# Fitting a nanobody to a response regulator domain

The surface covered by this nanobody has two main parts: a helix with exposed hydrophobic side chains and a pair of aspartates at its start, and a neighboring, more polar stretch of helix and loop. It belongs to a response regulatory domain-containing protein from the Microgenomates group.

Target sequence: MKSILLVEDDLDIQTIYSQKLELEGYKVLLASDAHQGLSILKSDHQDLILLDIMLPGKINGFEFLEYIKKDEKLKNIPIIVLTNLDTEKESALRLGARDYLIKANTNLNEIVAKVKKYI

Starting nanobody: QVQLQESGGGLVQAGGSLRLSCAASGQLSDVLVMGWFRQAPGKEREFVALIRLLSGKTYYADSVQGRFTISRDNAETTVYLQMNSLKPEDTAVYYCAASEYIDARKPSQFDYWGQGTQVTVSS

Modelled complex:
Amino acid sequence: MKSILLVEDDLDIQTIYSQKLELEGYKVLLASDAHQGLSILKSDHQDLILLDIMLPGKINGFEFLEYIKKDEKLKNIPIIVLTNLDTEKESALRLGARDYLIKANTNLNEIVAKVKKYI
Amino acid sequence: QVQLQESGGGLVQAGGSLRLSCAASGQLSDVLVMGWFRQAPGKEREFVALIRLLSGKTYYADSVQGRFTISRDNAETTVYLQMNSLKPEDTAVYYCAASEYIDARKPSQFDYWGQGTQVTVSS
Repeated sequence: MKSILLVEDDLDIQTIYSQKLELEGYKVLLASDAHQGLSILKSDHQDLILLDIMLPGKINGFEFLEYIKKDEKLKNIPIIVLTNLDTEKESALRLGARDYLIKANTNLNEIVAKVKKYI
Repeated sequence: QVQLQESGGGLVQAGGSLRLSCAASGQLSDVLVMGWFRQAPGKEREFVALIRLLSGKTYYADSVQGRFTISRDNAETTVYLQMNSLKPEDTAVYYCAASEYIDARKPSQFDYWGQGTQVTVSS
């Protein structure tokens, strides 16, 4: 069973995305900020990360992305950025994100299709 | 497809109230949000209010916050807009809209639209 880490602070989005992905046969772990996401990655293997770069707390989503891509054990995990911030696609891709999706323009089936593309 | 039908518009004096209804029918399984937009003559269609269908969480334009309330009847998939303390600047055609995108905010991000209902607020 492939495992997905969803880093997203909106509880409705956590629920909707995880339920859809679980119906598709994925295990989903939830983090509401970058610190929780990093804690999960220290203890559990993840096959893909869905990351909202607009995160609360001291570690922003770009710092999270940079941290993962500099870590030898984590850098090969595909990261799909899934956010409403529409000006940062080039920056996220340069930092190693595999894809960049806008939540306001991406439905659940499209998210599943992108996940299947990378795992 | 999804069909949306508004009702409840009309003429009201400033300070008055109206309640708009939007009946949704069709293939609703992929609809995540429903809401209201409005368009005054010569202006662009603007956001008024929306509700997330799963959680009931609501969002409002600043210009209507505290005066308008969006709600829904889960059994009939009907969304309501209670409009209180109406002002002449609330005069517009009000449109019900629905989207498959949880974070839809702009008219271009809504897939389905009603035909509109006129609200006229006299001074």

Residues are numbered sequentially along each chain, without an antibody numbering scheme. The binder's CDR2 loop lay over target D10, D12 and I16, while CDR3 reached from target I13 and I16 across to N84 and the stretch from K103 to N107. Every structure and outcome here came from a computational prediction, with no assay behind it. Each design was made from the best one so far, the current lead, and compared with it.

## CDR2 on the helix and CDR1 at the rim

The first mutation was L54V, at a CDR2 leucine that rested against target I16. The predicted outcome for binding was an improvement, and this design became the current lead. The valine kept the contact with I16 and also met target D12, so its compact, branched shape may have sat more comfortably against the helix.

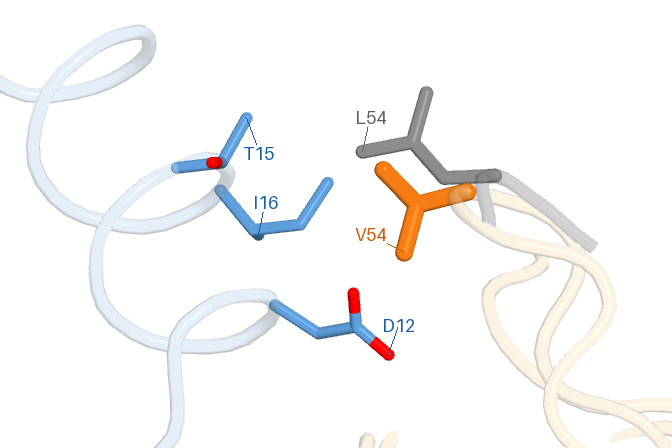
L54V beside target D12, T15 and I16, with the old side chain in gray, the new one in orange and target residues in blue. Only one of the repeated predictions is pictured each time, with dashes for its possible hydrogen bonds; the discussion ignores those that don't recur across predictions.

Next came D30F in CDR1, where the aspartate only grazed target N109. The computed verdict was a greatly impaired binder, and D30 stayed. The phenylalanine found no stable partner, and binder L32 lost its contact with target L108. A large ring at this polar rim may have disturbed the loop while offering nothing in return.

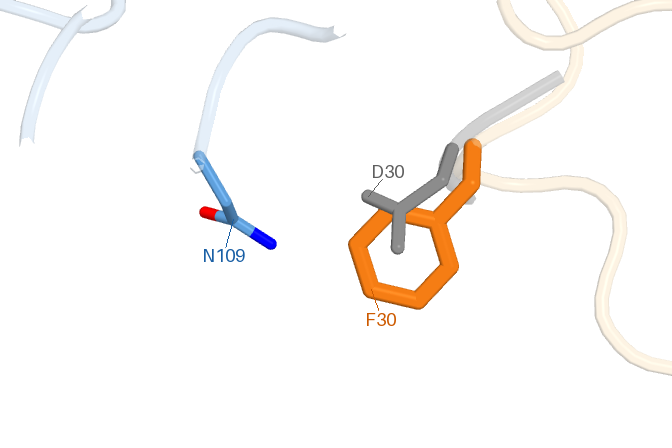
D30F near target N109.

## CDR3 and CDR2 across the main face

D103P replaced a CDR3 aspartate that formed a salt bridge with target K103, hydrogen-bonded to N84 and lay against A104, although it also sat near the like-charged D10. Predicted binding strength shrank sharply, and the mutation was dropped. The variant could not be placed reliably on the target. Proline's side chain can make neither polar interaction, and its ring restricts the backbone, so either effect could have been responsible.

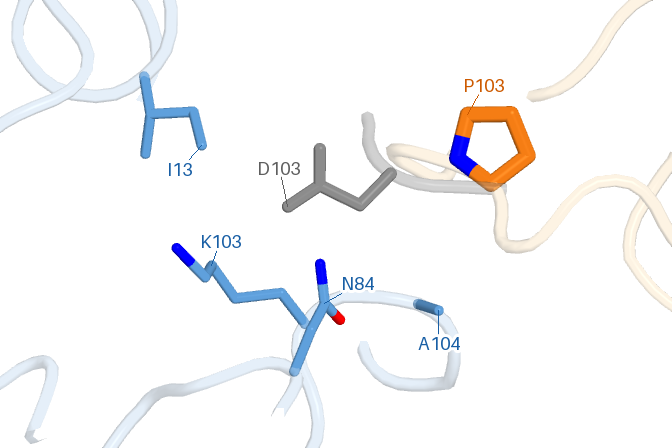
D103P with target I13, N84, K103 and A104.

V54W/Y101M changed two loops at once. Binder V54 had touched target D12 and I16, while binder Y101 lay along target A104, N105, T106 and N107. The result was an improvement in modelled binding, and both mutations entered the current lead.

The tryptophan covered target T15 and I16, and the methionine followed the same stretch as the tyrosine. Binder I102 picked up contacts with target D12 and I16, and binder Q109 gained a hydrogen bond to target N105. A broad ring on the helix or a more flexible chain in CDR3 could have helped, but neither mutation was tried alone.

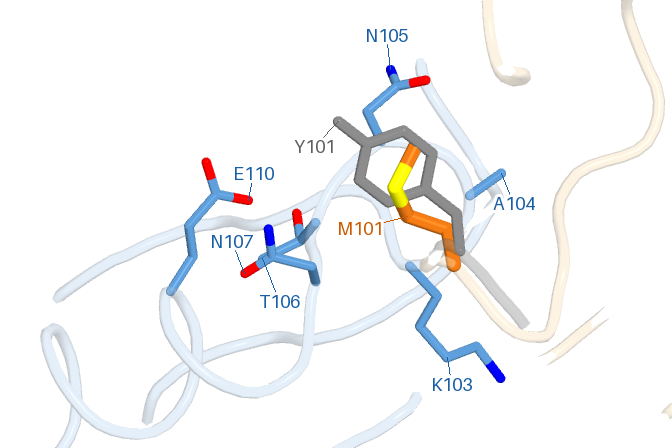
Y101M along target K103 to N107, with E110 also shown.

M101K then altered the methionine lying along target A104 to N107. The prediction was an improved binder, and the lysine was carried forward. It touched the same target residues, so the contacts alone did not explain the gain. Lysine can lay its hydrocarbon stem along a surface while keeping its charged tip in water, which may suit this polar stretch.

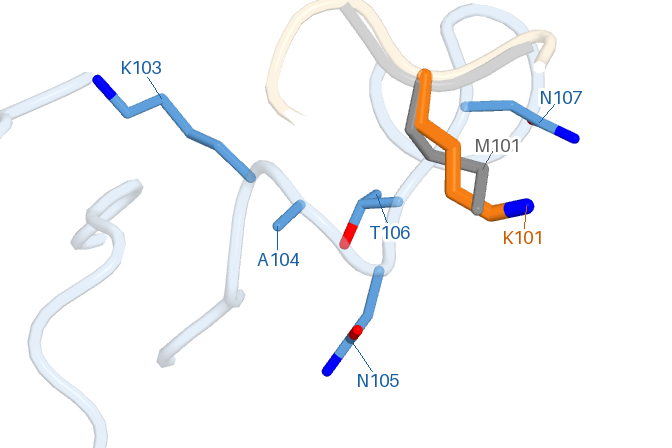
M101K along target K103 to N107.

## The edge around target N107, L108 and N109

D30E lengthened a CDR1 aspartate that had no lasting target contact in the current lead. Expected binding strength stayed about the same, and D30 was retained. The glutamate did reach target N109 with a hydrogen bond. An exposed bond like this competes with water, which may be why it brought no clear benefit.

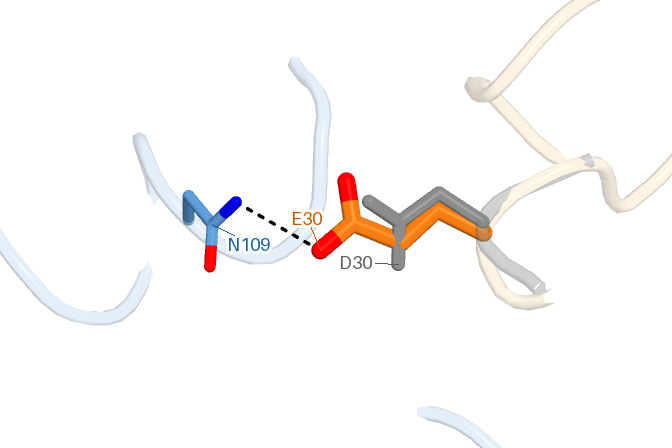
D30E near target N109.

E100Y replaced a CDR3 glutamate that brushed target N107 and L108. The predicted outcome was a steep decline in binding, so E100 remained. The tyrosine made only glancing contact with N107. So small a difference in contacts did not account for the loss, though the glutamate's charge or its influence on loop shape may have mattered.

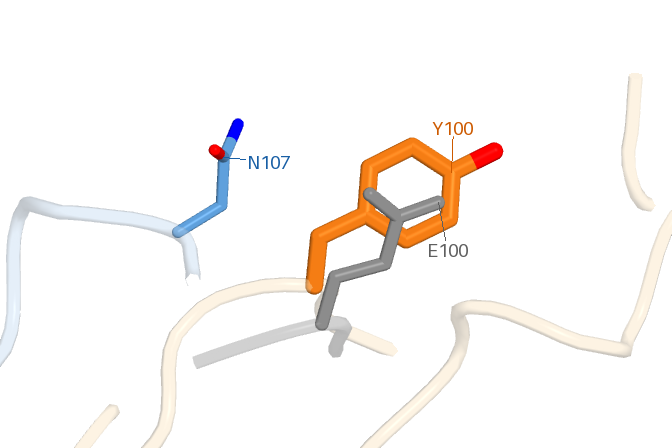
E100Y near target N107.

L32A shortened a CDR1 leucine that spanned target I16 and L108. The computed verdict was an impaired binder, and the leucine was kept. Alanine held no steady contact with the target. Other contacts shifted, with binder I102 reaching target L108 but leaving D12, and binder W54 leaving target T15. The leucine probably filled the space between two hydrophobic target residues in a way that a methyl group could not.

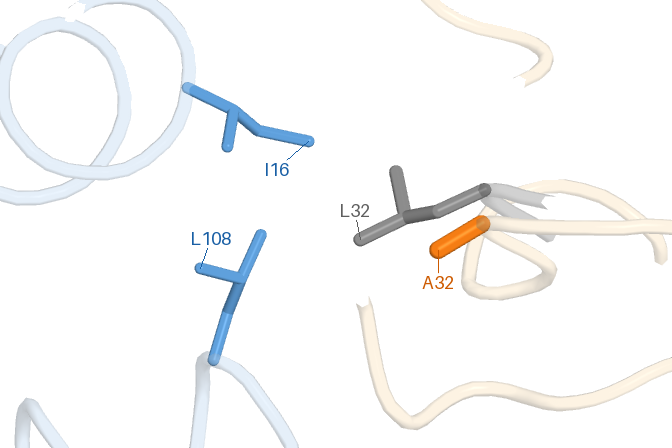
L32A with target I16 and L108.

## The center of CDR3 and its neighbors

D103Y exchanged the binder aspartate that paired with target K103 and N84 for an aromatic residue. Modelled binding strength fell a long way, and the current lead stood. The tyrosine hydrogen-bonded to target D10 and pressed against I13, N84, K103 and A104. However, the salt bridge and the bond to N84 were gone, and binder I102 lost target I16 and Y17. Together with the proline result, this suggested that the site favors a short, negatively charged side chain.

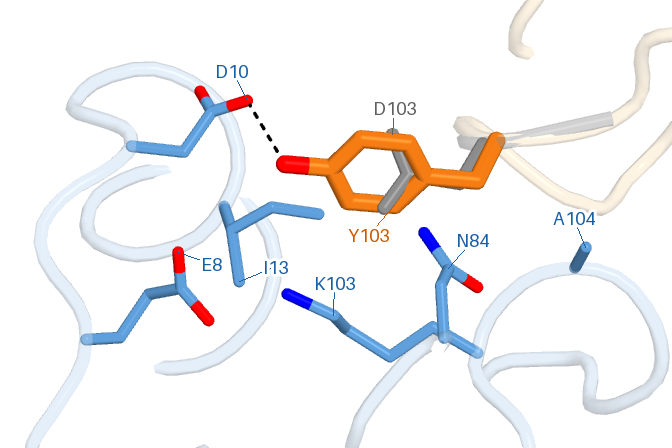
D103Y among target E8, D10, I13, N84, K103 and A104.

S55K/I102V changed a CDR2 serine that hydrogen-bonded to target D12 and a CDR3 isoleucine nestled against target D12, I13, I16 and Y17. The outcome was a decline in predicted binding, and neither mutation was kept. Despite its complementary charge, the lysine only skimmed D12, while the valine retained just I13 and Y17. The lost hydrogen bond, the reduced packing or both could have caused the decline.

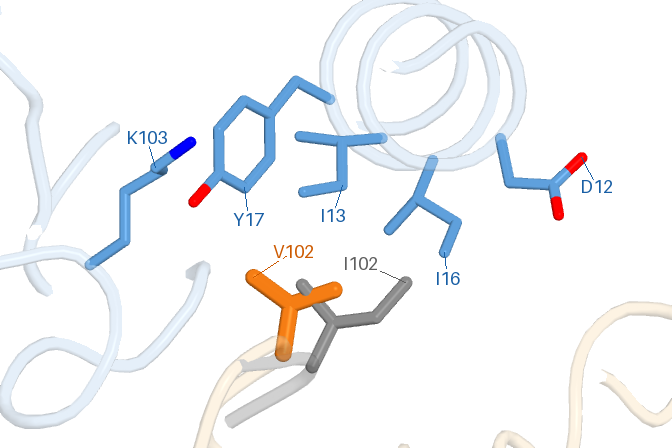
I102V with target D12, I13, I16, Y17 and K103.

K101I put a branched hydrophobic residue in place of the lysine running along target A104 to N107. The prediction was a weaker binder, so K101 stayed. Isoleucine touched the same stretch, but its neighbor, binder I102, lost target D12 and I16. Branching close to the backbone may have shifted the loop, and removing the positive charge may also have contributed.

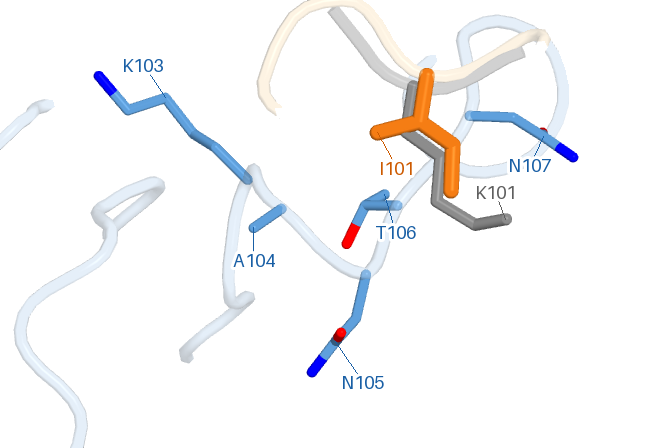
K101I along target K103 to N107.

I102W enlarged the binder residue seated on target D12, I13, I16 and Y17. Expected binding strength dropped sharply, and the isoleucine was retained. Tryptophan met the same residues, but packing was lost around it: binder L32 with target I16, binder R52 with target D12, and binder D103 with target K103. The ring was probably too bulky to let its neighbors settle.

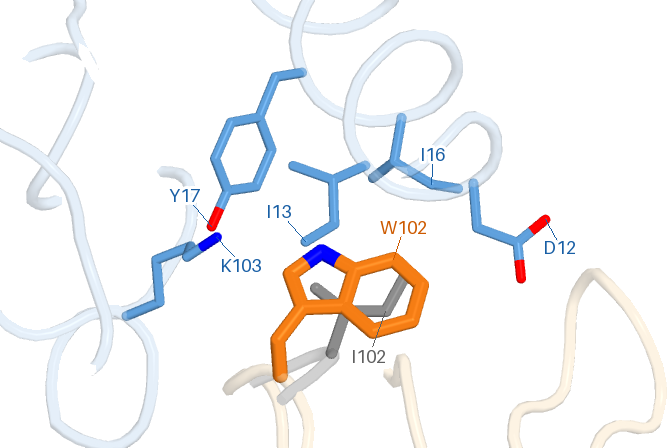
I102W with target D12, I13, I16, Y17 and K103.

## The stretch around target A104

A104T changed a binder alanine that lightly touched the target's own A104. The computed outcome for binding was a decline, and the mutation was set aside. Threonine made firmer contact with that target alanine, but binder I102 lost target D12 and I16. Binder W54 also traded its contact with target T15 for a hydrogen bond to the backbone of D12. Extra bulk here may have tilted the binder on the helix.

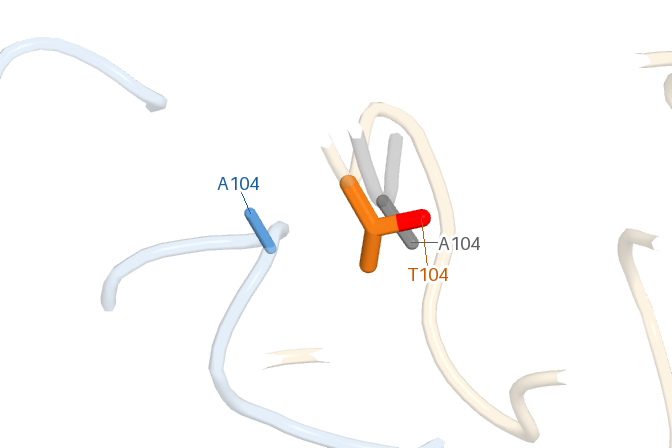
Binder mutation A104T beside target A104.

A104Y placed a ring at the same binder position, again starting from the alanine that grazed target A104. The predicted verdict was a severely impaired binder, and the alanine stayed. Tyrosine formed no persistent target contact. Binder W54 shifted as it had with threonine, binder K101 lost target T106, and binder I102 lost target D12. Both results were consistent with a position that needs to stay small.

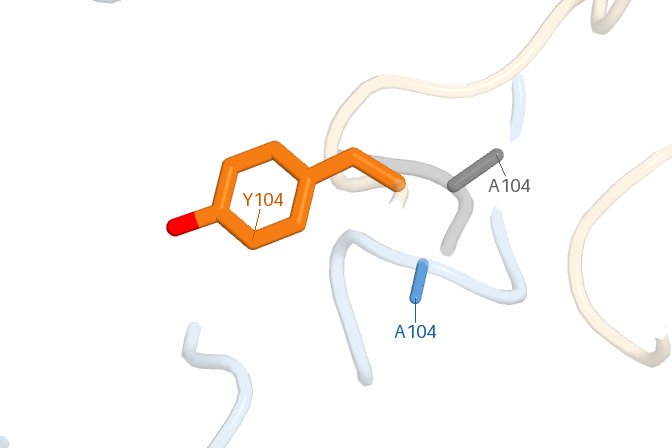
Binder mutation A104Y beside target A104.

K101E reversed the charge of the binder lysine lying along target A104 to N107. Predicted binding strength shrank greatly, and the current lead was unchanged. No dependable bound arrangement emerged, so there were no new contacts to interpret. With lysine ahead of methionine and isoleucine, and far ahead of glutamate, a preference for positive charge seemed plausible, although the lysine had shown no salt bridge.

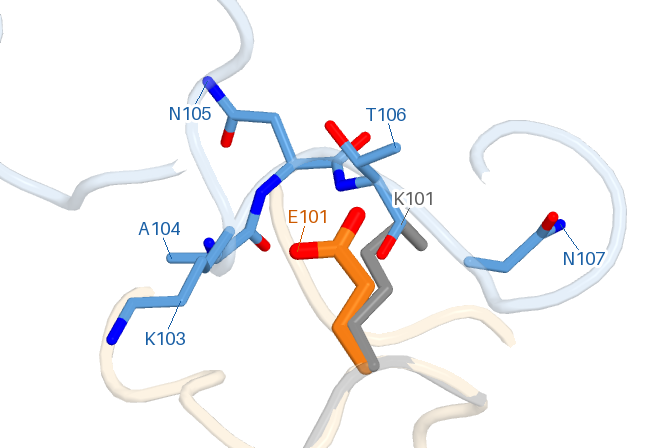
K101E laid onto the earlier design's pose, along target K103 to N107.

## The whole interface

The best design overall was the one produced by M101K. It carried L54W/Y101K relative to the starting nanobody and was predicted to bind far better, with a confidently modelled interface.

Final nanobody: QVQLQESGGGLVQAGGSLRLSCAASGQLSDVLVMGWFRQAPGKEREFVALIRLWSGKTYYADSVQGRFTISRDNAETTVYLQMNSLKPEDTAVYYCAASEKIDARKPSQFDYWGQGTQVTVSS

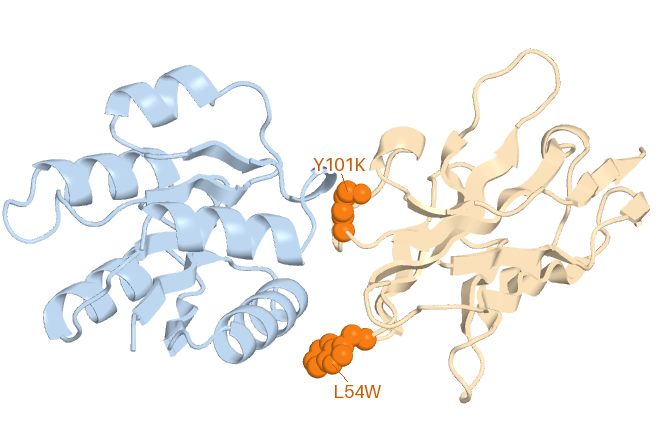
The final complex, with the target in pale blue, the binder in pale orange and the side chains that differ from the start as orange spheres.

On the target's helix, the predictions favored hydrophobic side chains of well-matched size: binder I102 against target I13, I16 and Y17, binder W54 over target T15 and I16, and binder L32 between target I16 and L108. Polar contacts surrounded them. Binder R52 formed salt bridges with target D10 and D12, binder S55 bonded to target D12, and binder Q109 bonded to target N105, though none of these three was tested alone.

Elsewhere in CDR3, the predictions favored aspartate at binder position 103 to pair with target K103 and N84, a flexible, positively charged lysine at binder position 101, and keeping binder E100 and A104. They argued against aromatic rings at binder positions 30, 100, 102, 103 and 104, proline at 103, a negative charge at 101 and trimming 32 to alanine. A new local contact was generally not worth having when it came at the cost of packing on the helix.